# Substitutions in a minibinder against a Eubacteriales phosphoesterase

The target was a phosphoesterase from Eubacteriales.

Target sequence: MSRVYYVSDYHFFHELALKRSRSEYFNDINEMNEEIIKRHNDKVKDDDHVYILGDVIVCEEKDLEEKLNMTVGRLKGHLHLILGNHDYKFRDNPIFLNYFETVEESKLIRDNNKWVQLCHYPILLWYRKNKGAYHVFGHMHDDSYTREFYIIKDEKNIFNACVEINNFEPCNLEELIMNNEIFYKKH

Starting binder: GIEALAASTARKLAAEYGLDADRMEYRLLAQFPLDEDKDSRTVYAFVFHFDDKGIDVVVNVLANNNTDDPDAKTFEVLSAEPADAR

Predicted complex (target, then binder):
């Protein structure tokens, strides 16, 4: 049976993301891109489904096709994009759209009898929140000790899928829950 | 309506952060019932982008449509939070 994975904020080619939150892990953009692709493909099989919670690549439109071929085009699995702030400018670009099975602002899915609300941004109310549904988001990277961090830390059933706190790889729900527990326990 | 309330809330928060509200763009992220009751309230999640400072504001608005009187419909901001536009 195919598996479902969650990941967010690959930020392929993004120098600022490397400098801001990834410099202890990677020395340059090429190393970052290649290691992320490797870790994705080590876990994901061709028939698996990966929900990318946004900000998959950061580049100029003139470079988009080439840079997509070098990165996203090498990723295994059925790729489902939830639009982040860096993706939104490409939302109507047919070259960009062709790399993903779906592209949406948000999505509600079922994962092993759990409702999971997908959105790039953390939203503090989501479908069936009071009945135990999950919300998976990106955007925040490994930000800690911000106002937003403390608000999210106090919430239940909400999980950050950003690569910085998830070993730079796609994660199933159990792994997301565990990684988020570890992250918030340290901070 | 809903968009006007969300926009006014985002502009108020933007002023607190020194943002230029005239350069505000927005989109609807999600819309879903707060409860499963058919006459229940609906949550709208908006993101407002402020180009000049790289800050986004996510606003959740509750629309209470459980009335036959169109003038009695109400809208309530449930949350408004800044988010770094990384």
């Amino acid at each position: 049976m195919s598996r479902v994975y969650y990941v967010s904020d690959y930020h392929f080619f993004h120098e600022l993301a490397l400098k801001r939150s990834r410099s202890e892990y990677f020395n340059d953009i090429n190393e970052m891109n290649e290691e992320i692709i490797k870790r994705h493909n080590d876990k994901v099989k061709d028939d698996d489904h990966v929900y990318i919670l946004g900000d998959v690549i950061v580049c100029e439109e003139k470079d988009l096709e080439e840079k997509l071929n070098m990165t996203v085009g090498r990723l295994k699995g059925h790729l489902h994009l939830i639009l982040g702030n860096h993706d939104y400018k490409f939302r109507d670009n047919p070259i960009f759209l062709n790399y993903f099975e779906t592209v949406e602002e948000s999505k509600l899915i079922r994962d092993n009898n759990k409702w999971v609300q997908l959105c790039h941004y953390p939203i503090l109310l989501w479908y069936r929140k009071n009945k135990g549904a999950y919300h998976v988001f990106g955007h925040m990277h490994d930000d800690s000790y911000t106002r937003e961090f403390y608000i999210i830390k106090d919430e239940k059933n909400i999980f950050n899928a950003c690569v910085e706190i998830n070993n730079f790889e796609p994660c199933n729900l159990e792994e997301l829950i565990m990684n988020n527990e570890i992250f918030y326990k340290k901070h | 309506g809903i968009e006007a309330l969300a926009a006014s809330t985002a502009r108020k928060l933007a002023a607190e952060y020194g943002l230029d509200a005239d350069r505000m763009e927005y989109r609807l992220l999600a819309q879903f019932p707060l409860d499963e009751d058919k006459d229940s309230r609906t949550v709208y999640a908006f993101v407002f982008h402020f180009d000049d400072k790289g800050i986004d504001v996510v606003v959740n608005v509750l629309a209470n449509n459980n009335t036959d009187d169109p003038d009695a419909k109400t809208f309530e901001v449930l949350s408004a939070e800044p988010a770094d536009a990384r």

All structures and changes in binding described here were computed, not measured.

## Round 1: Ala30Leu

Ala30Leu, in the binder's first strand, was predicted to weaken binding severely. Alanine had only grazed target Ser106. With leucine the complex could not be placed reliably, so there were no contacts to explain the loss. The starting design remained the incumbent.

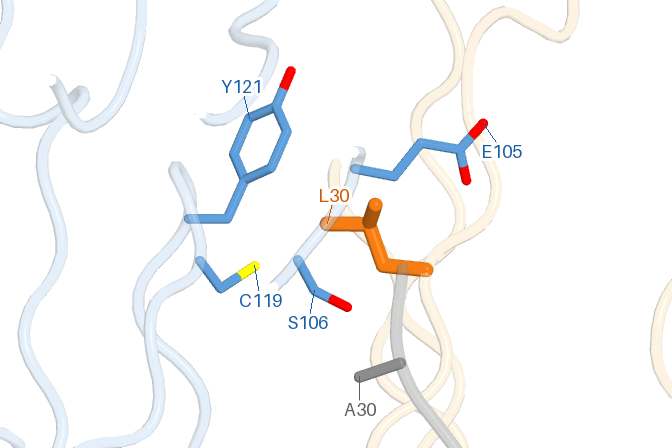
Ala30Leu near target Glu105, Ser106, Cys119 and Tyr121, with the old side chain gray, the new one orange and target residues blue. Only one of the repeated predictions is pictured each time, with dashes for its possible hydrogen bonds; a bond that most other predictions lack is treated as absent in the text.

## Round 2: Arg27Asn

Arg27Asn, also in strand 1, underperformed badly in silico and was dropped. Arginine had rested against target Tyr88 and formed a salt bridge with Glu105, while the variant had no dependable binding mode. Asparagine is short and uncharged, so it probably could replace neither interaction.

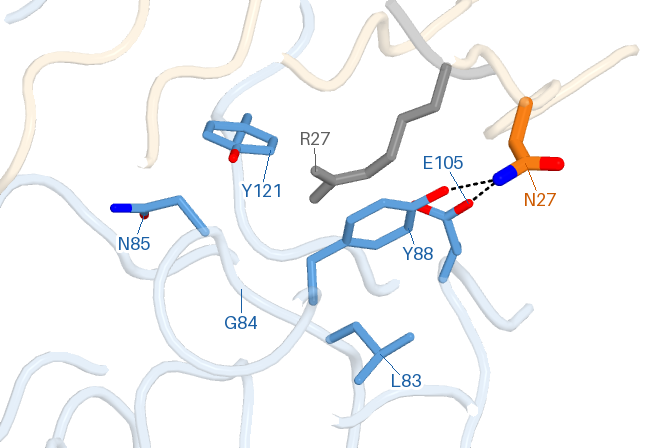
Arg27Asn with target Leu83, Tyr88, Glu105 and Tyr121.

## Round 3: Asn60Gln

With Asn60Gln in strand 3, the modelled interface improved. Asparagine had hardly reached the target loop at Ile123, Leu124 and Leu125. Glutamine lay against Ile123 and Leu125 and hydrogen-bonded to the backbone of Leu124 and Leu125. One extra methylene apparently brought the amide within range of the main chain. This variant became the incumbent.

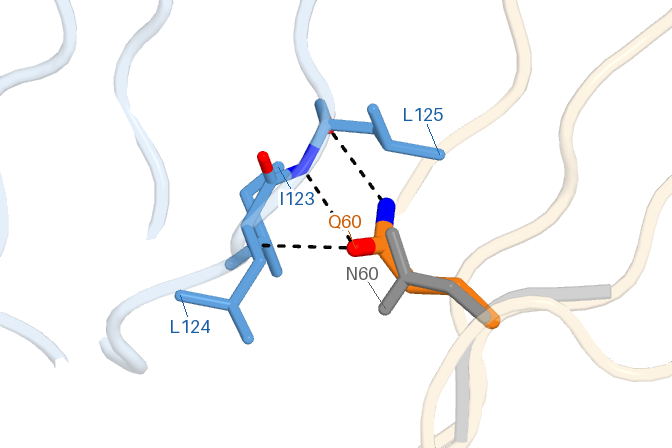
Asn60Gln beside target Ile123, Leu124 and Leu125.

## Round 4: Phe32Ser and Ala83Ser

Together, Phe32Ser in strand 1 and Ala83Ser in the C-terminal loop were predicted to be strongly deleterious. Phenylalanine had covered target Leu125, Trp126 and Tyr127, whereas serine kept only Trp126, and binder Gln60 also lost its packing against Leu125. Ser83 gained a hydrogen bond to target His139, which alanine had only brushed. Uncovering the hydrophobic patch was the likelier cause, though neither substitution was tested alone. Both were discarded.

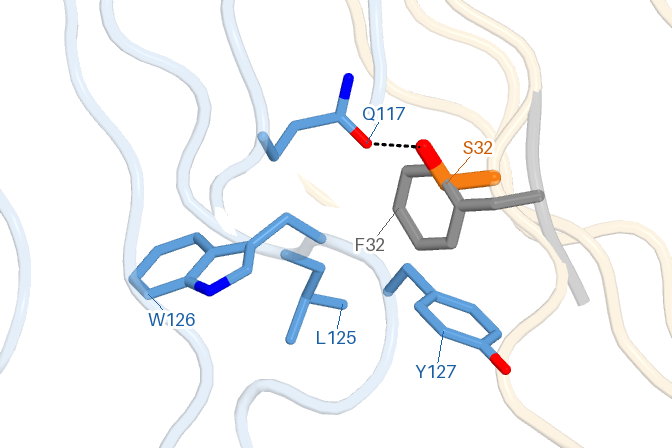
Phe32Ser with target Leu125, Trp126 and Tyr127.

## Round 5: Thr9Ile

Thr9Ile, in the binder's first helix, was predicted to strengthen binding. Neither residue made lasting contact with the target. Elsewhere, binder Arg27 gained hydrogen bonds to target Tyr121 and the Leu83 backbone, and binder Leu78 met Ile123. Binder Pro33 and Asp56 let go of target Tyr127 and Tyr121, respectively. Any effect was presumably indirect, perhaps through the binder's own packing. Ile9 was carried forward.

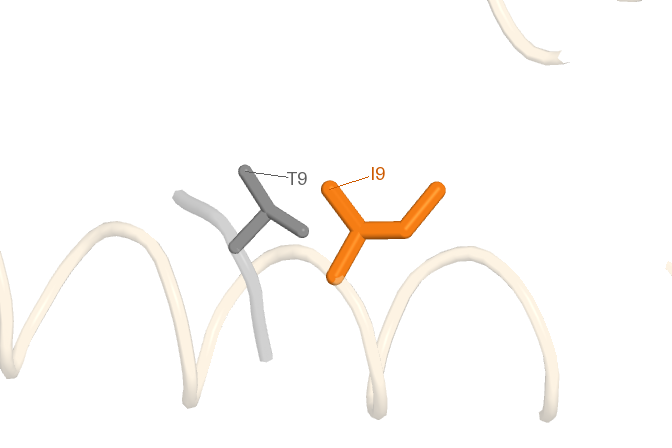
Thr9Ile, with the old binder laid onto the new pose and no target residue close enough to draw.

## Round 6: Ala30Leu and Lys73Tyr

Ala30Leu combined with Lys73Tyr in strand 4 outperformed the incumbent in silico, and both were kept. Where alanine had skimmed target Ser106, leucine now settled against Gln117 and Ile123, a reasonable home for a nonpolar side chain. Position 73 had no persistent target contact before or after, and binder Ala83 gained a backbone hydrogen bond to target Asn85.

The same leucine had fared very poorly in round 1. Gln60, Ile9 or Tyr73 may have changed how it was accommodated, and the gain could not be assigned to either new substitution alone.

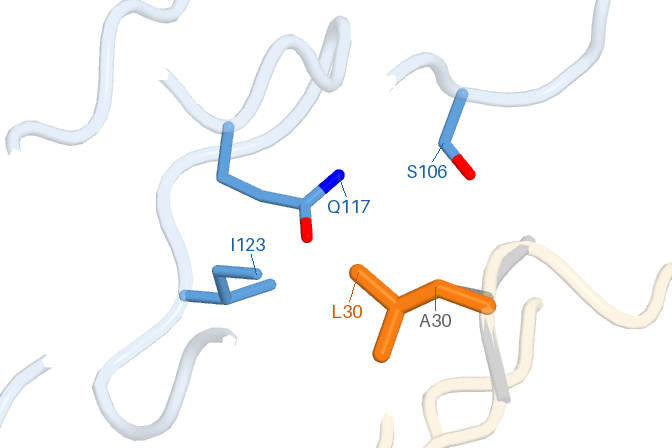
Ala30Leu among target Ser106, Gln117 and Ile123.

## Round 7: Leu30Arg

The modelled interface deteriorated with Leu30Arg. Leucine's packing against target Gln117 and Ile123 gave way to glancing contacts with Ser106, Gln117 and Tyr127. A flexible, charged side chain seemed a poor cover for Ile123, and Leu30 stayed.

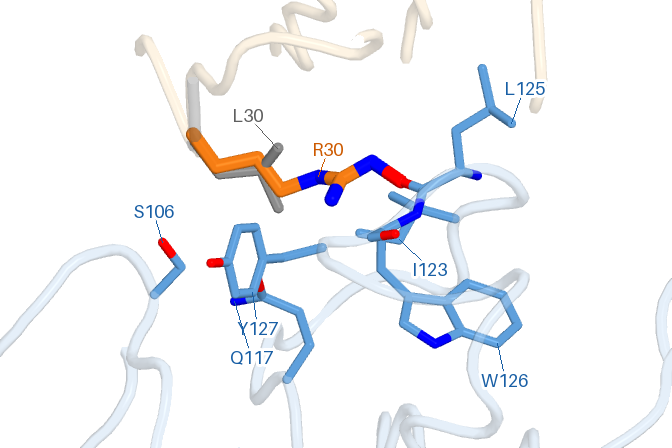
Leu30Arg with target Ser106, Gln117, Ile123 and Tyr127.

## Round 8: Leu29Val

Leu29Val in strand 1 was predicted to be neutral, leaving the incumbent in place. Valine exchanged leucine's contacts with target Cys119 and Tyr121 for one with Glu105, and binder Leu30 slipped off Ile123. The backbone hydrogen bond from position 29 to target Ser106 survived. That bond, along with valine's natural preference for strands, may have made the smaller side chain acceptable.

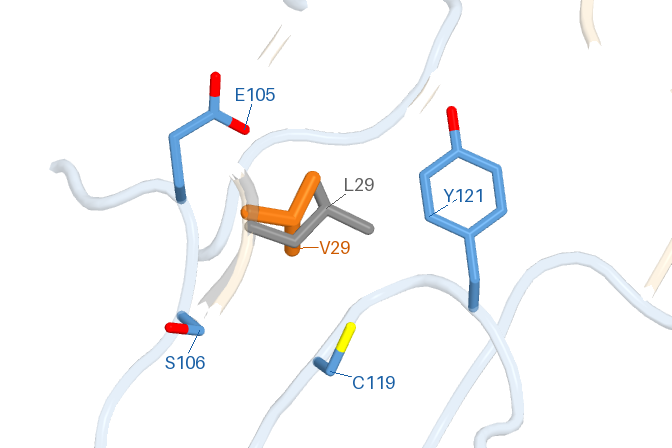
Leu29Val with target Glu105, Ser106, Cys119 and Tyr121.

## Round 9: Phe32Ile

Phe32Ile performed about as well as the incumbent in silico and was not adopted. Isoleucine lost target Leu125 but held Trp126 and Tyr127, while binder Gln60 picked up Leu124. An aromatic ring thus appeared dispensable. Unlike the serine of round 4, isoleucine was still large enough to reach Tyr127.

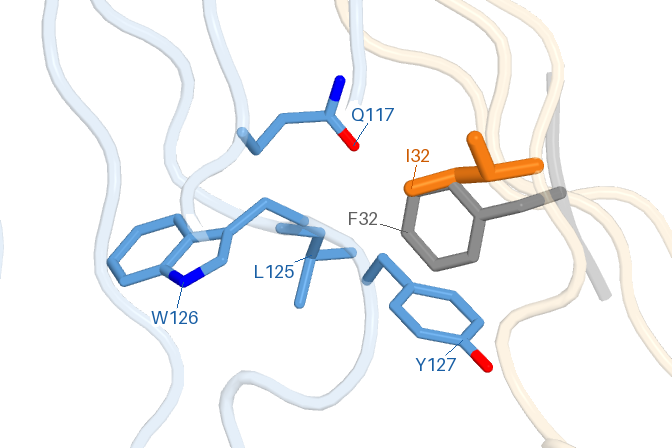
Phe32Ile against target Leu125, Trp126 and Tyr127.

## Round 10: Leu29Trp

Leu29Trp was predicted to weaken binding and was rejected. Tryptophan gave up target Cys119 but touched Leu83, Tyr88, Glu105 and Tyr121. It also hydrogen-bonded to the backbone of Leu83 and Glu105 while keeping the Ser106 bond. However, binder Arg27 lost its Glu105 salt bridge and its hydrogen bond to Leu83. The indole probably crowded out a neighbor whose interactions were worth more than its own.

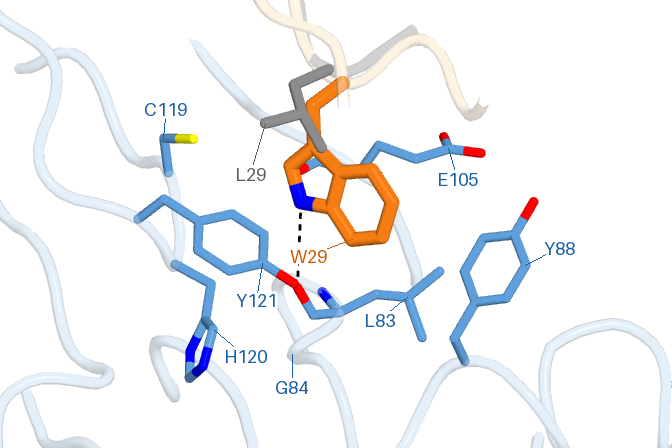
Leu29Trp with target Leu83, Tyr88, Glu105, Cys119 and Tyr121.

## Round 11: Leu30Val

Leu30Val left predicted binding essentially unchanged, so leucine was retained. Valine no longer reached target Gln117 but stayed on Ile123, and binder Leu78 gained a backbone hydrogen bond to target Arg147. Set beside the arginine result, this suggested that nonpolar character mattered more here than length.

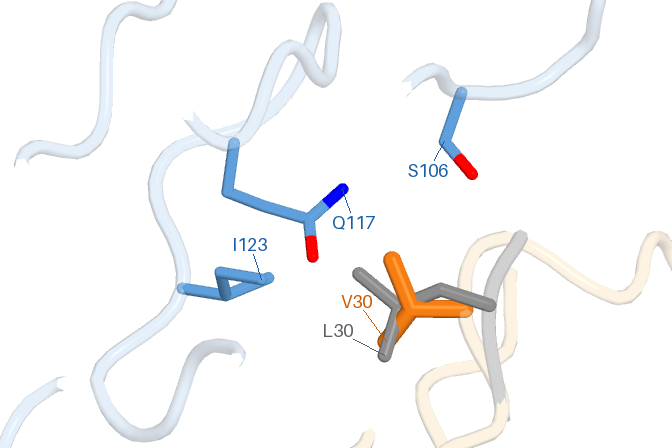
Leu30Val near target Ser106, Gln117 and Ile123.

## Round 12: Asp84Phe

With Asp84Phe in the C-terminal loop, the modelled interface neither improved nor deteriorated appreciably. Aspartate had made only marginal contact with target His86. Phenylalanine leaned on both Asn85 and His86, and binder Arg86 gained a salt bridge with target Glu148. These polar surroundings may have offered a ring little reward, and Asp84 stayed.

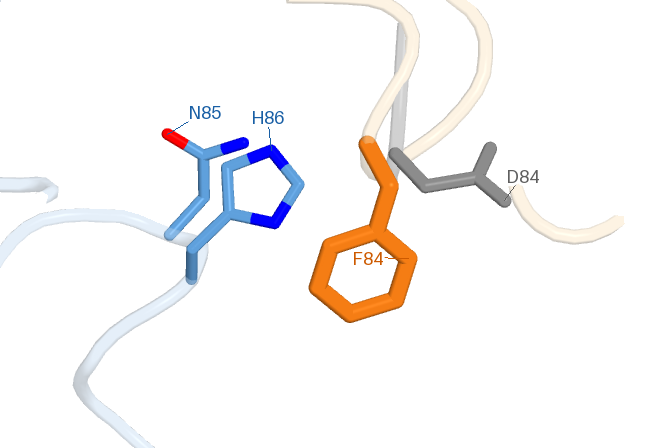
Asp84Phe beside target Asn85 and His86.

## Round 13: Leu78Met

Leu78Met in strand 4 was predicted to be neutral and was not kept. Leucine had contacted target Ile123 and Leu124, and methionine shifted to Leu124 and Ile151. Binder Arg86 gained a salt bridge with target Glu148, but binder Glu81 moved close to that same negative charge. Overall, it looked like an even trade between similar hydrophobic residues.

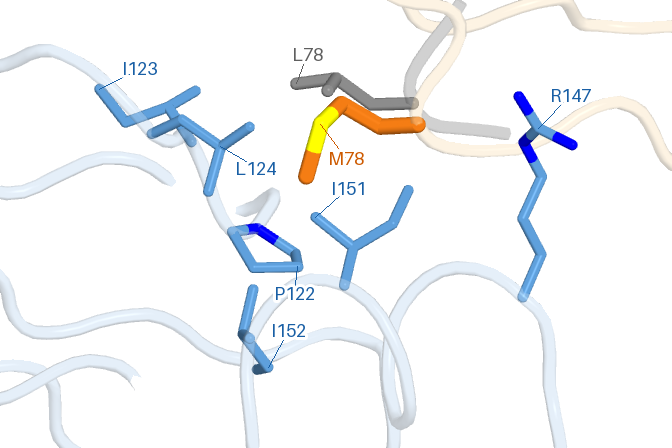
Leu78Met with target Ile123, Leu124, Arg147 and Ile151.

## Round 14: Leu28Glu and Asp84Glu

Leu28Glu in strand 1, paired with Asp84Glu, was predicted to weaken binding sharply. Position 28 only grazed target Glu105 before and after, and position 84 swapped a faint contact with target His86 for one with His139. The binder shifted, losing the hydrogen bonds from its Arg27 to target Tyr121 and from its Val77 to Arg147. Repulsion from Glu105 or a disturbed first strand was plausible, but the contacts did not settle the cause. Neither substitution was kept.

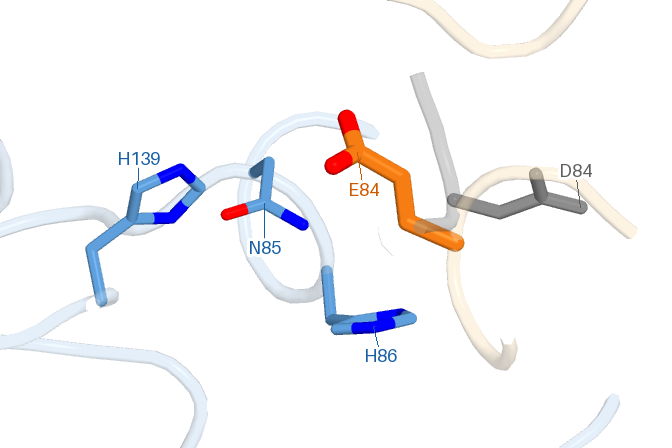
Asp84Glu near target Asn85, His86 and His139.

## Round 15: Phe32His and Glu81Lys

Phe32His with Glu81Lys in strand 4 roughly matched the incumbent in silico and did not replace it. Histidine kept contact with target Trp126 and Tyr127, and traded packing on Leu125 for hydrogen bonds to the backbone of Leu125 and Tyr127. Lys81 replaced glutamate's hydrogen bond to target His139 with a salt bridge to Glu148. Meanwhile, the binder's C-terminal loop lost backbone hydrogen bonds to target Asn85 and Arg20, so gains and losses may have cancelled.

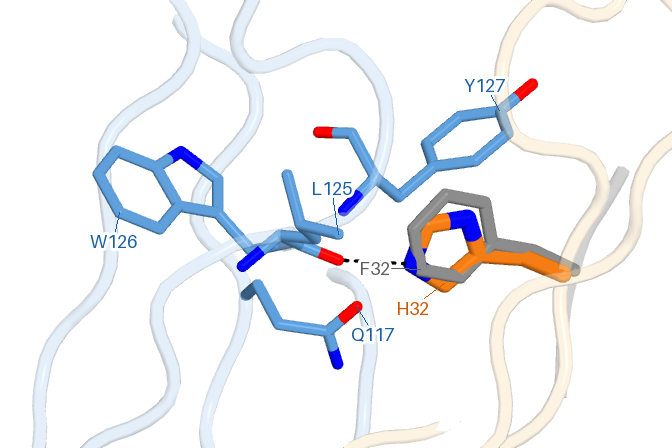
Phe32His with target Leu125, Trp126 and Tyr127.

## Round 16: Leu28Lys and Leu29Tyr

Leu28Lys plus Leu29Tyr was predicted to be highly deleterious, and the pair was discarded. Lys28 formed a salt bridge with target Glu105, which leucine had scarcely touched, but binder Arg27 lost its own bridge to that residue. As the binder shifted, Tyr29 kept none of leucine's contacts, including the backbone bond to target Ser106. Competition for Glu105 or excess bulk at position 29 could each have been responsible.

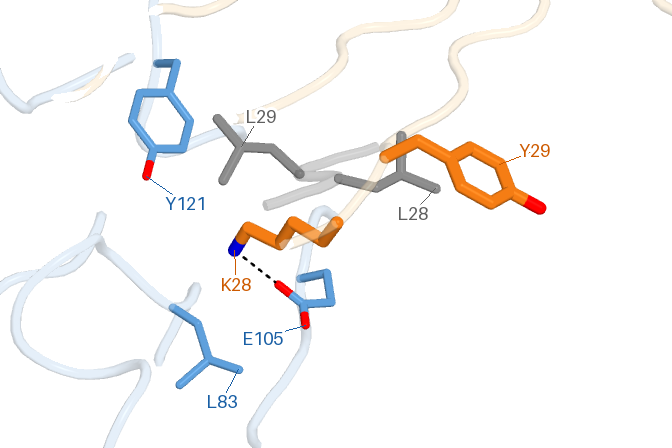
Leu29Tyr and Leu28Lys near target Leu83, Glu105 and Tyr121, with the old binder laid onto the new pose.

## The resulting design

The best design was the round 6 incumbent, carrying Thr9Ile, Ala30Leu, Asn60Gln and Lys73Tyr. It far outperformed the starting binder in silico, and its interface was predicted with confidence.

Final binder: GIEALAASIARKLAAEYGLDADRMEYRLLLQFPLDEDKDSRTVYAFVFHFDDKGIDVVVQVLANNNTDDPDAYTFEVLSAEPADAR

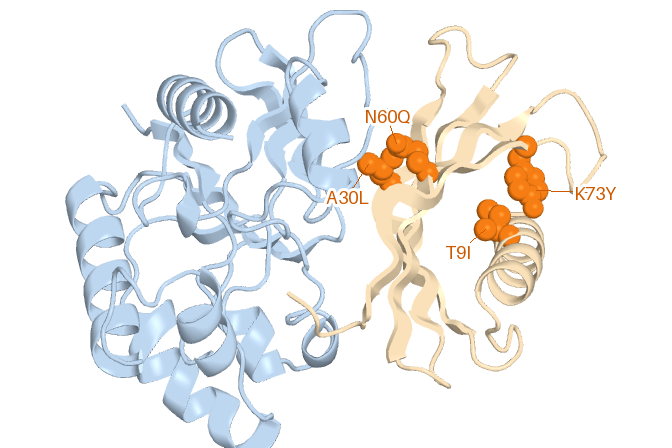
The whole final complex, with the target pale blue, the binder pale orange and the side chains that differ from the start as orange spheres.

## What this target wants

The predictions favored a first strand anchored by binder Arg27, long and positive enough to pair with target Glu105 while reaching Tyr88, Tyr121 and Leu83. Next to it, position 29 did best with a modest aliphatic residue, leucine or valine, and an intact backbone bond to target Ser106.

Along the target loop from Ile123 to Tyr127, they favored glutamine at binder position 60 for backbone hydrogen bonds, and leucine or valine at 30, though leucine suited only the later background. Position 32 accepted side chains that spanned Trp126 and Tyr127, and position 78 took leucine or methionine. Ile9 helped without touching the target, while added contacts at position 84 brought no predicted gain.

The predictions argued against asparagine at 27, tryptophan at 29 and arginine at 30. Serine at 32, tyrosine at 29 and either charge at 28 were also suspect, although each was tested only in a pair.